Side-chain changes in a minibinder against an EfeO-type cupredoxin-like protein

The target was an EfeO-type cupredoxin-like domain-containing protein. Its site spanned strands and neighboring loops, with hydrophobic side chains lying beside a cluster of acidic ones.

Target sequence: MIARTVRLALLAAALMGAAAQAPASELPTFKLEMQDGKLIPPRIEVPAGQRIKIEVHNIGKSAAEFESVELRKEKVLAPGAQSFVVIAPLRPGEYKFFDDFHLNMPQGVIVAK

Starting binder, 90 residues: DSELERLIAELEEEFARVLKELEKVVAKIGATFERIREIEASPGAKSGAAKAEIAALKRRLRVLKREKRTLMKQIFSITEKLRAARAALA

The predicted pose of the binder on its target:
Amino acid sequence: MIARTVRLALLAAALMGAAAQAPASELPTFKLEMQDGKLIPPRIEVPAGQRIKIEVHNIGKSAAEFESVELRKEKVLAPGAQSFVVIAPLRPGEYKFFDDFHLNMPQGVIVAK
Amino acid sequence: DSELERLIAELEEEFARVLKELEKVVAKIGATFERIREIEASPGAKSGAAKAEIAALKRRLRVLKREKRTLMKQIFSITEKLRAARAALA
Repeated sequence: MIARTVRLALLAAALMGAAAQAPASELPTFKLEMQDGKLIPPRIEVPAGQRIKIEVHNIGKSAAEFESVELRKEKVLAPGAQSFVVIAPLRPGEYKFFDDFHLNMPQGVIVAK
Repeated sequence: DSELERLIAELEEEFARVLKELEKVVAKIGATFERIREIEASPGAKSGAAKAEIAALKRRLRVLKREKRTLMKQIFSITEKLRAARAALA
């Protein structure tokens, strides 16, 4: 009796843990275009407290790198390339990002609410 | 002209090769940050063993960031050569 109850609780916990992680294709998705240092849009509003996806498209003629020190995220993009980053649930706040190939250009911000 | 077009093609091939190496280094930086995040979120995050592992991962990050800077310098150089060659072709 006790052993069956413990086994059922362990199985339920394992199933709950597995069901808690959504695949990347189901995440709230936000788009960023990078164009030779320009960040479009420069301000991206996202929901706090859940995983999100930022789709990044380098529409410029030079290499670009999406980079955020605060988020510990970096992605290099060839001219014309598309990629994405998945970001862990954020506390409400502002998280800066920039193009590491164009440091003279204004940074962008992800705003979690 | 075929000579200038050949130079551009060679520069584009070099750009792609160096950029792929840079992508690999940046992916390793990302994996290293993910490992640090995993340790920081673990129950034993404050243990001496966890702190030692994070310190080793931070040393690896310094090496990887140095490699990244070297490859970025190469990309910048190739980009300037391509800009000049394409301007001459136009």

Every structure and effect described here was predicted, and none came from a binding measurement.

At the start, the binder's first helix ran across the site from target P79 to target R72, while its second helix met the acidic cluster and target F101. Each round made one change to the template, meaning the best design so far.

The first round tried R37G, which, per the model, probably boosted affinity. In the first helix, arginine had hydrogen-bonded to the backbone of target L71, whereas glycine only grazed target R72. Binder I29 also gained packing against target E74, so removing the long, positive side chain may have let the helix settle differently. R37G entered the template.

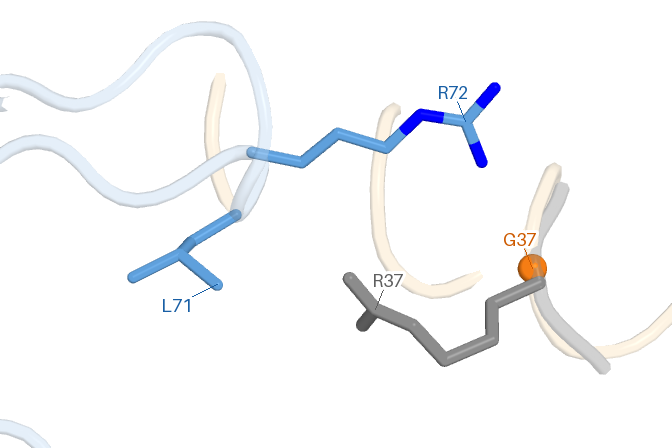
R37G near target L71 and R72, with the old side chain in gray, the new residue in orange and the target's residues in blue. Throughout, dashed lines are the polar contacts of just the one model drawn; only those that persist from model to model count as bonds in the text.

For V26R, the predicted binding outlook was strongly negative. Valine, midway along the first helix, had rested against target E74 and V76, and the arginine variant could not be placed reliably. Despite the acids nearby, there was probably too little room for a long, charged side chain.

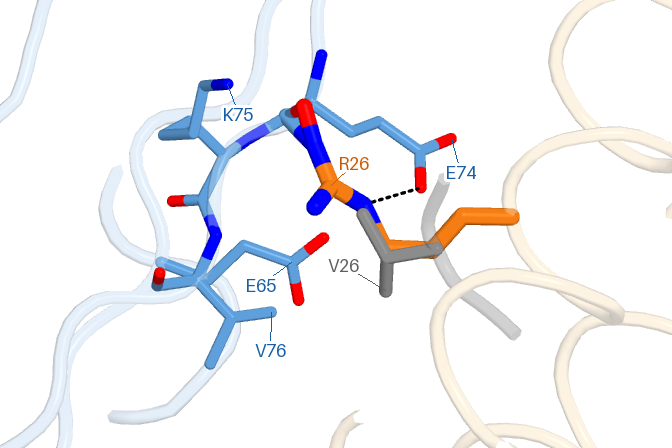
V26R with target E65, E74, K75 and V76.

With E34W, the modelled interaction kept about the template's strength. Binder E34 had paired with target K73 in the starting design, but had no lasting contact in the template. Tryptophan found none either, suggesting that this first-helix position contributed little. The template kept E34.

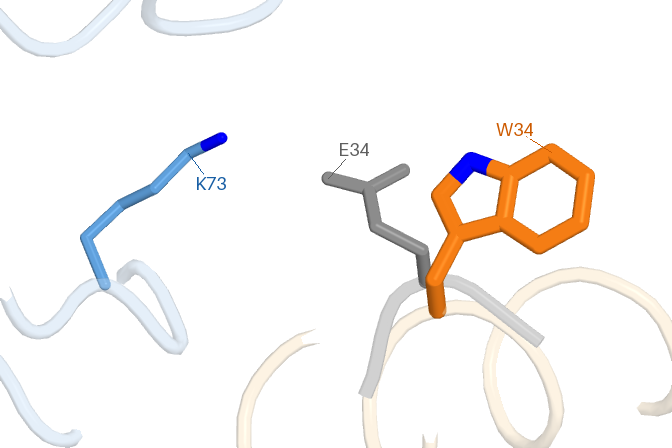
E34W beside target K73.

According to the model, E40L probably lowered affinity sharply. Glutamate, late in the first helix, had formed a salt bridge with target R72. Leucine has no charge to offer an arginine, which may explain why no dependable binding arrangement emerged.

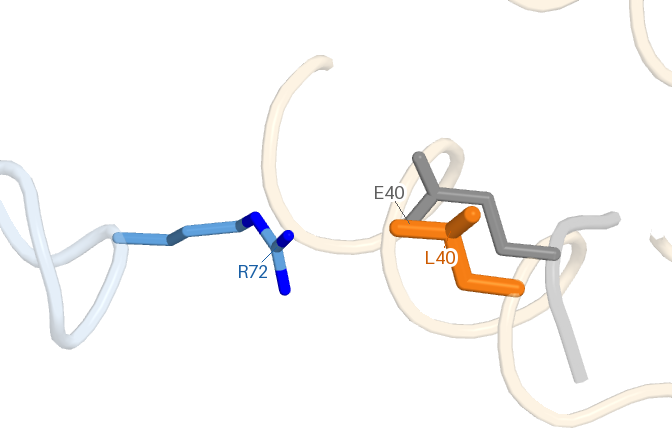
E40L beside target R72.

The binding forecast for V26H was far poorer than the template's. Valine's packing on target E74 and V76 gave way to an uncertain placement of the binder. Histidine's polar ring, like arginine, was probably a poor match for a snug spot.

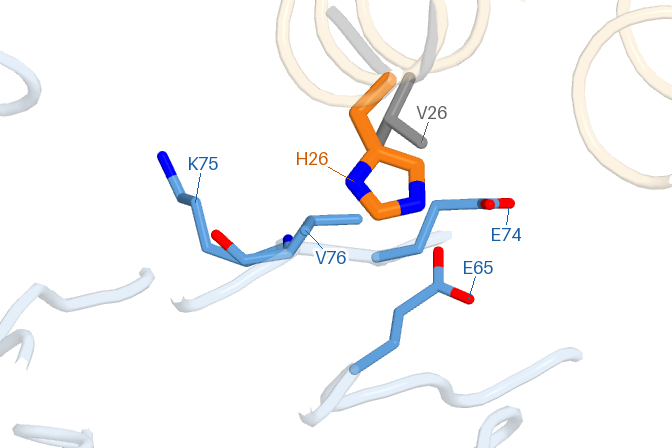
V26H laid onto the template's pose, with target E65, E74, K75 and V76.

The V26P variant lost a great deal of predicted binding strength, and no convincing complex replaced the one in which valine touched target E74 and V76. Proline is close to valine in size, but it lacks a backbone hydrogen-bond donor and may have distorted the helix.

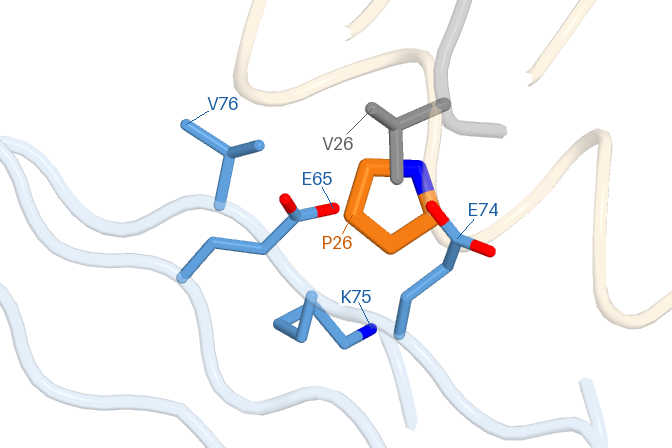
V26P laid onto the template's pose, with target E65, E74, K75 and V76.

In the next round, the model indicated that F15M greatly reduced affinity. Phenylalanine in the first helix had lain against target P79, while methionine held no consistent contact. Binder L19 lost target V76, binder I29 lost target E74, and binder K65 gained salt bridges to target E67 and E74. This suggested a shifted binder whose new charge pairs could not make up for the lost packing.

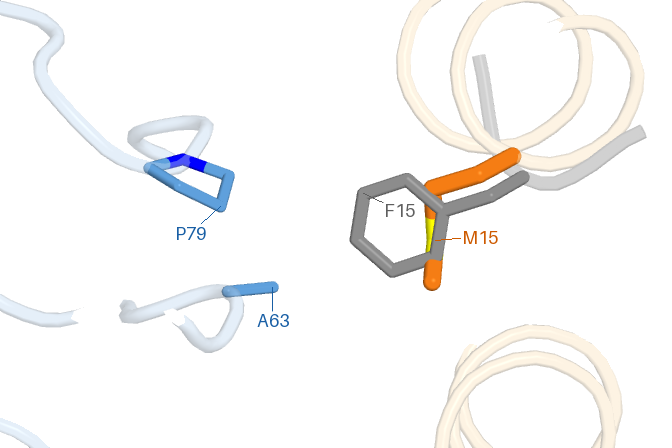
F15M near target A63 and P79.

For I36E, the computed binding outlook was roughly neutral. Both isoleucine and glutamate merely brushed target R72 from the first helix, so placing an acid near the arginine did not suffice for a salt bridge. Binder I29 lost its contact with target E74, apparently at little cost. The change was not kept.

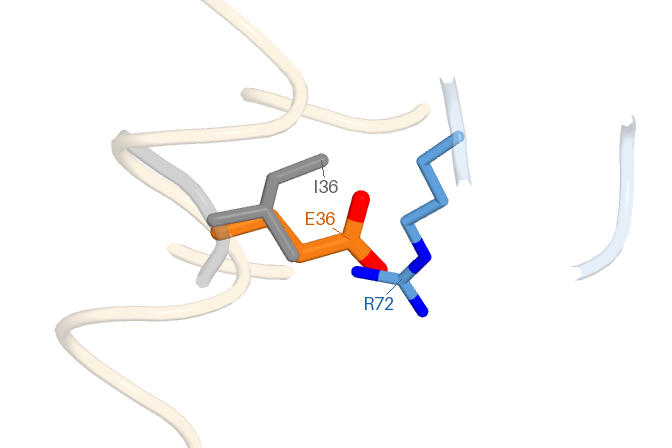
I36E beside target R72.

The F15L interaction was predicted to be weaker than the template's. Leucine failed to hold target P79, and the contacts of binder L19 with target V76 and binder I29 with target E74 disappeared again. Hydrophobicity alone seemed insufficient, perhaps because a flat aromatic face stacks particularly well on proline.

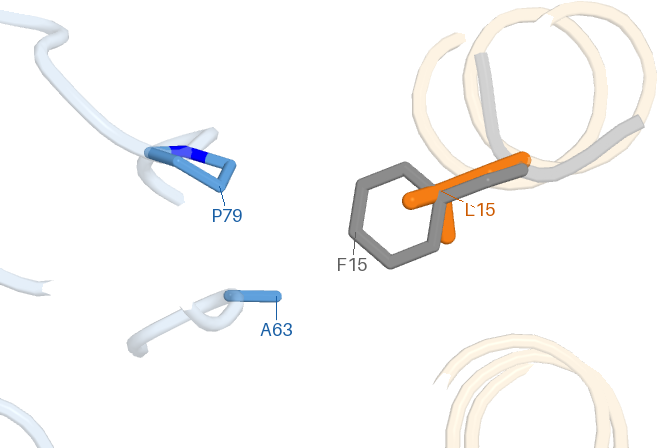
F15L near target A63 and P79.

Per the model, F15W probably cut affinity severely. Where phenylalanine had met target P79, tryptophan left the binder without a well-defined position. An aromatic ring was therefore not enough either, and the larger double ring may not have fitted.

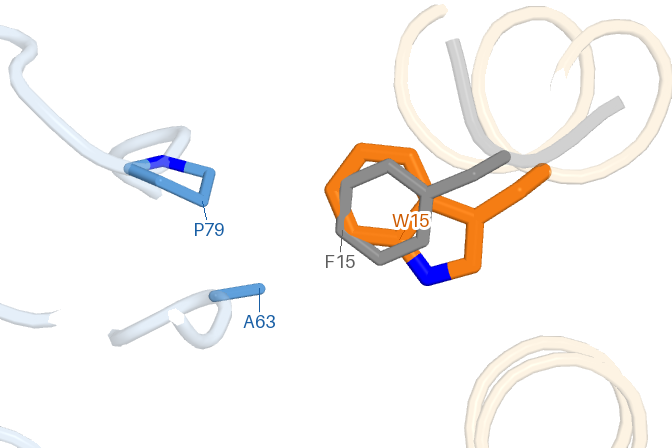
F15W near target A63 and P79.

G37P had a strongly negative binding forecast. Proline skimmed target R72 much as glycine had, but binder E40 lost its salt bridge to that arginine and binder I29 came off target E74. Proline probably disturbed the helical turn leading to E40.

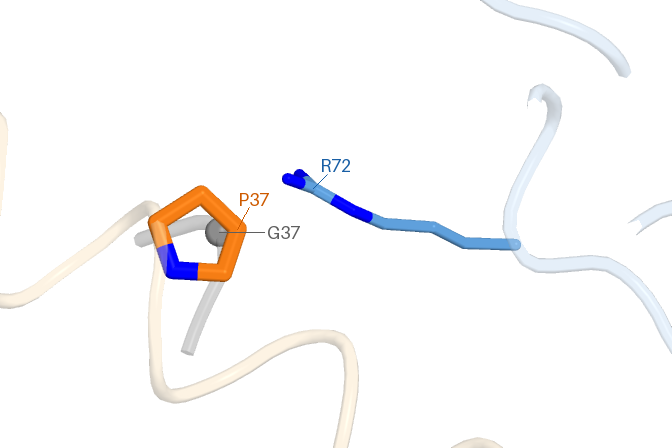
G37P beside target R72.

With F76V, the interaction gained predicted strength over the template. This second-helix position packed against target F101 both before and after, so the contacts did not explain the gain. The smaller side chain may simply have fitted more easily. F76V joined R37G in the template.

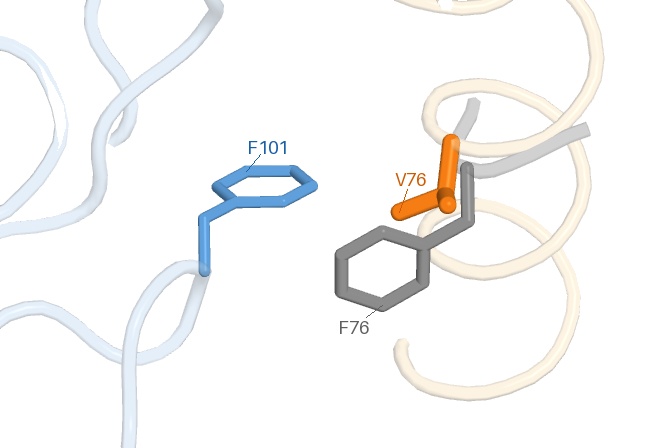
F76V beside target F101.

By the model's estimate, K68F lowered affinity drastically. From the second helix, lysine had made salt bridges with target E65, E67, E74 and D100. The phenylalanine variant had no trustworthy bound structure, presumably because a nonpolar ring left those crowded negative charges without a partner.

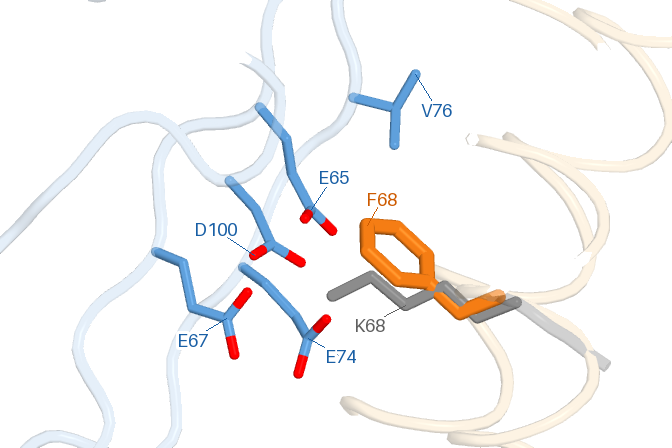
K68F laid onto the template's pose, with target E65, E67, E74, V76 and D100.

The predicted outlook for K68H was also very unfavorable, and the binder's placement was again unresolved. Histidine is shorter than lysine and mostly uncharged at neutral pH, so polarity probably could not replace the reach and charge that had engaged the target's acids.

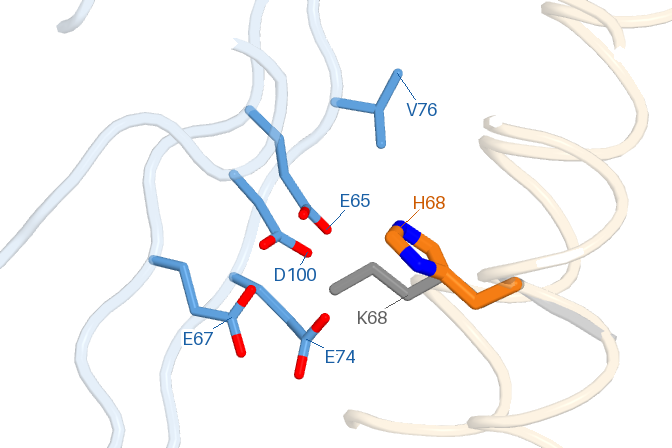
K68H laid onto the template's pose, with target E65, E67, E74, V76 and D100.

The F33Y variant roughly matched the template's modelled binding strength. Tyrosine leaned on target R72 from the first helix just as phenylalanine had, and its hydroxyl brought no evident benefit. The template retained F33.

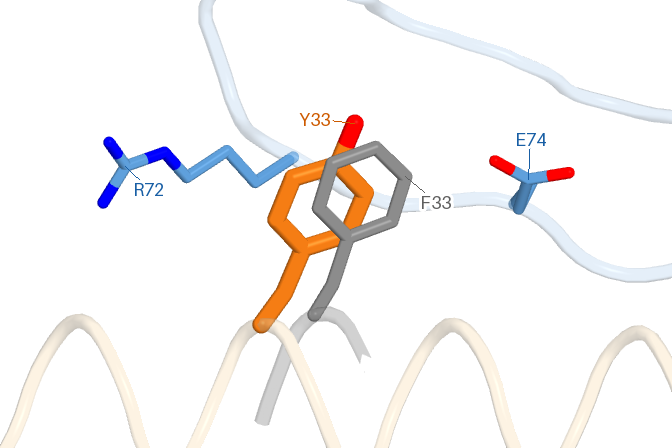
F33Y near target R72 and E74.

The model suggested that E40Q reduced affinity. Glutamine preserved glutamate's approximate shape, yet the salt bridge to target R72 vanished and no stable contact took its place. Together with E40L, this pointed to negative charge as the useful feature.

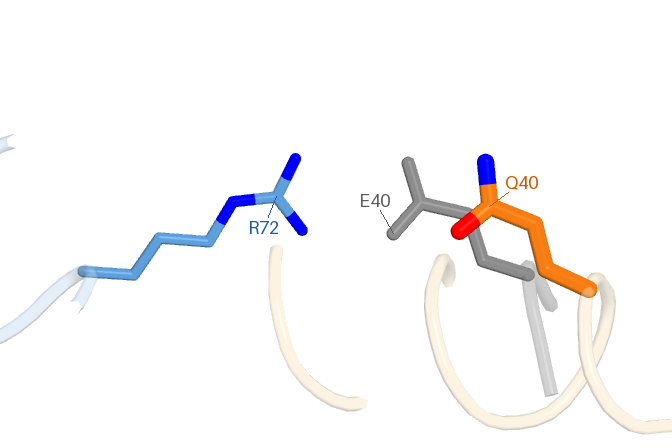
E40Q beside target R72.

For F33Q, the computed binding outlook was negative. Glutamine made only glancing contact with target R72, where phenylalanine had packed. Since tyrosine had been tolerated, the arginine seemed to prefer a broad aromatic surface to lie against.

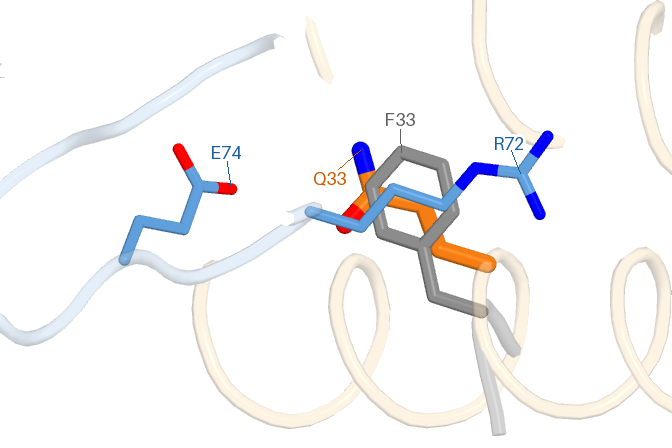
F33Q near target R72 and E74.

With L19F, the interaction was predicted to grow stronger than the template's. Leucine in the first helix had touched target V76 and A78, and phenylalanine kept both while also reaching target L77. The wider ring probably covered this hydrophobic stretch more fully. L19F was kept.

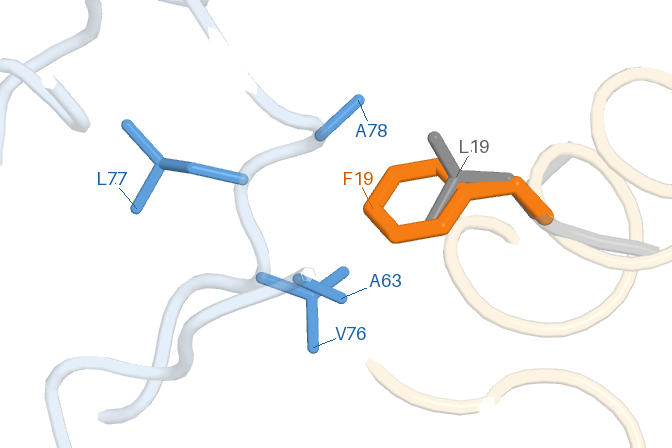
L19F with the old binder laid onto the new pose, near target A63, V76, L77 and A78.

The best design overall was R37G+F76V+L19F. Its predicted binding was far better than the starting design's, and its interface was modelled with confidence.

Final sequence: DSELERLIAELEEEFARVFKELEKVVAKIGATFERIGEIEASPGAKSGAAKAEIAALKRRLRVLKREKRTLMKQIVSITEKLRAARAALA

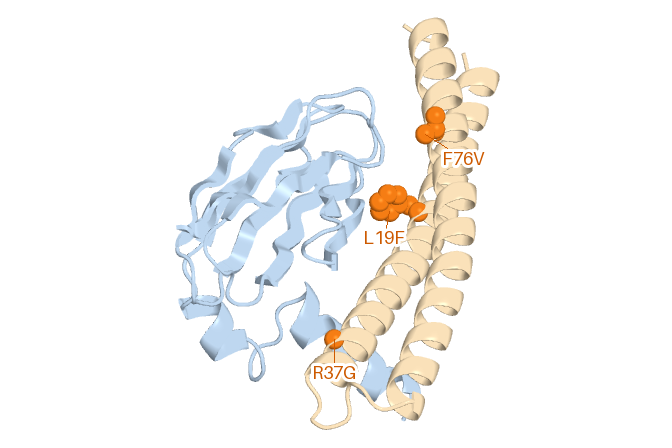
The whole final complex, with the target in pale blue, the binder in pale orange and the side chains that differ from the start as orange spheres.

Against this target, the predictions favored closely fitted hydrophobic packing supported by complementary charges. The preferred charges were lysine at binder position 68, facing target E65, E67, E74 and D100, and glutamate at binder position 40, facing target R72. That arginine was also best served by an aromatic ring, phenylalanine or tyrosine, at binder position 33.

For packing, the predictions favored phenylalanine at binder position 15 against target P79, phenylalanine at 19 across target V76, L77 and A78, and a compact valine at 26 against target E74 and V76. Smaller residues did better at binder position 76, with valine against target F101, and at 37, with glycine. Binder L22, E23, I29, M72 and I75 completed the modelled interface but were never varied.

The predictions argued against removing the binder's charge at 40 or 68, putting larger polar side chains at 26, giving up the ring at 33, replacing F15 with an aliphatic chain or a larger ring, and placing proline in the first helix at 26 or 37.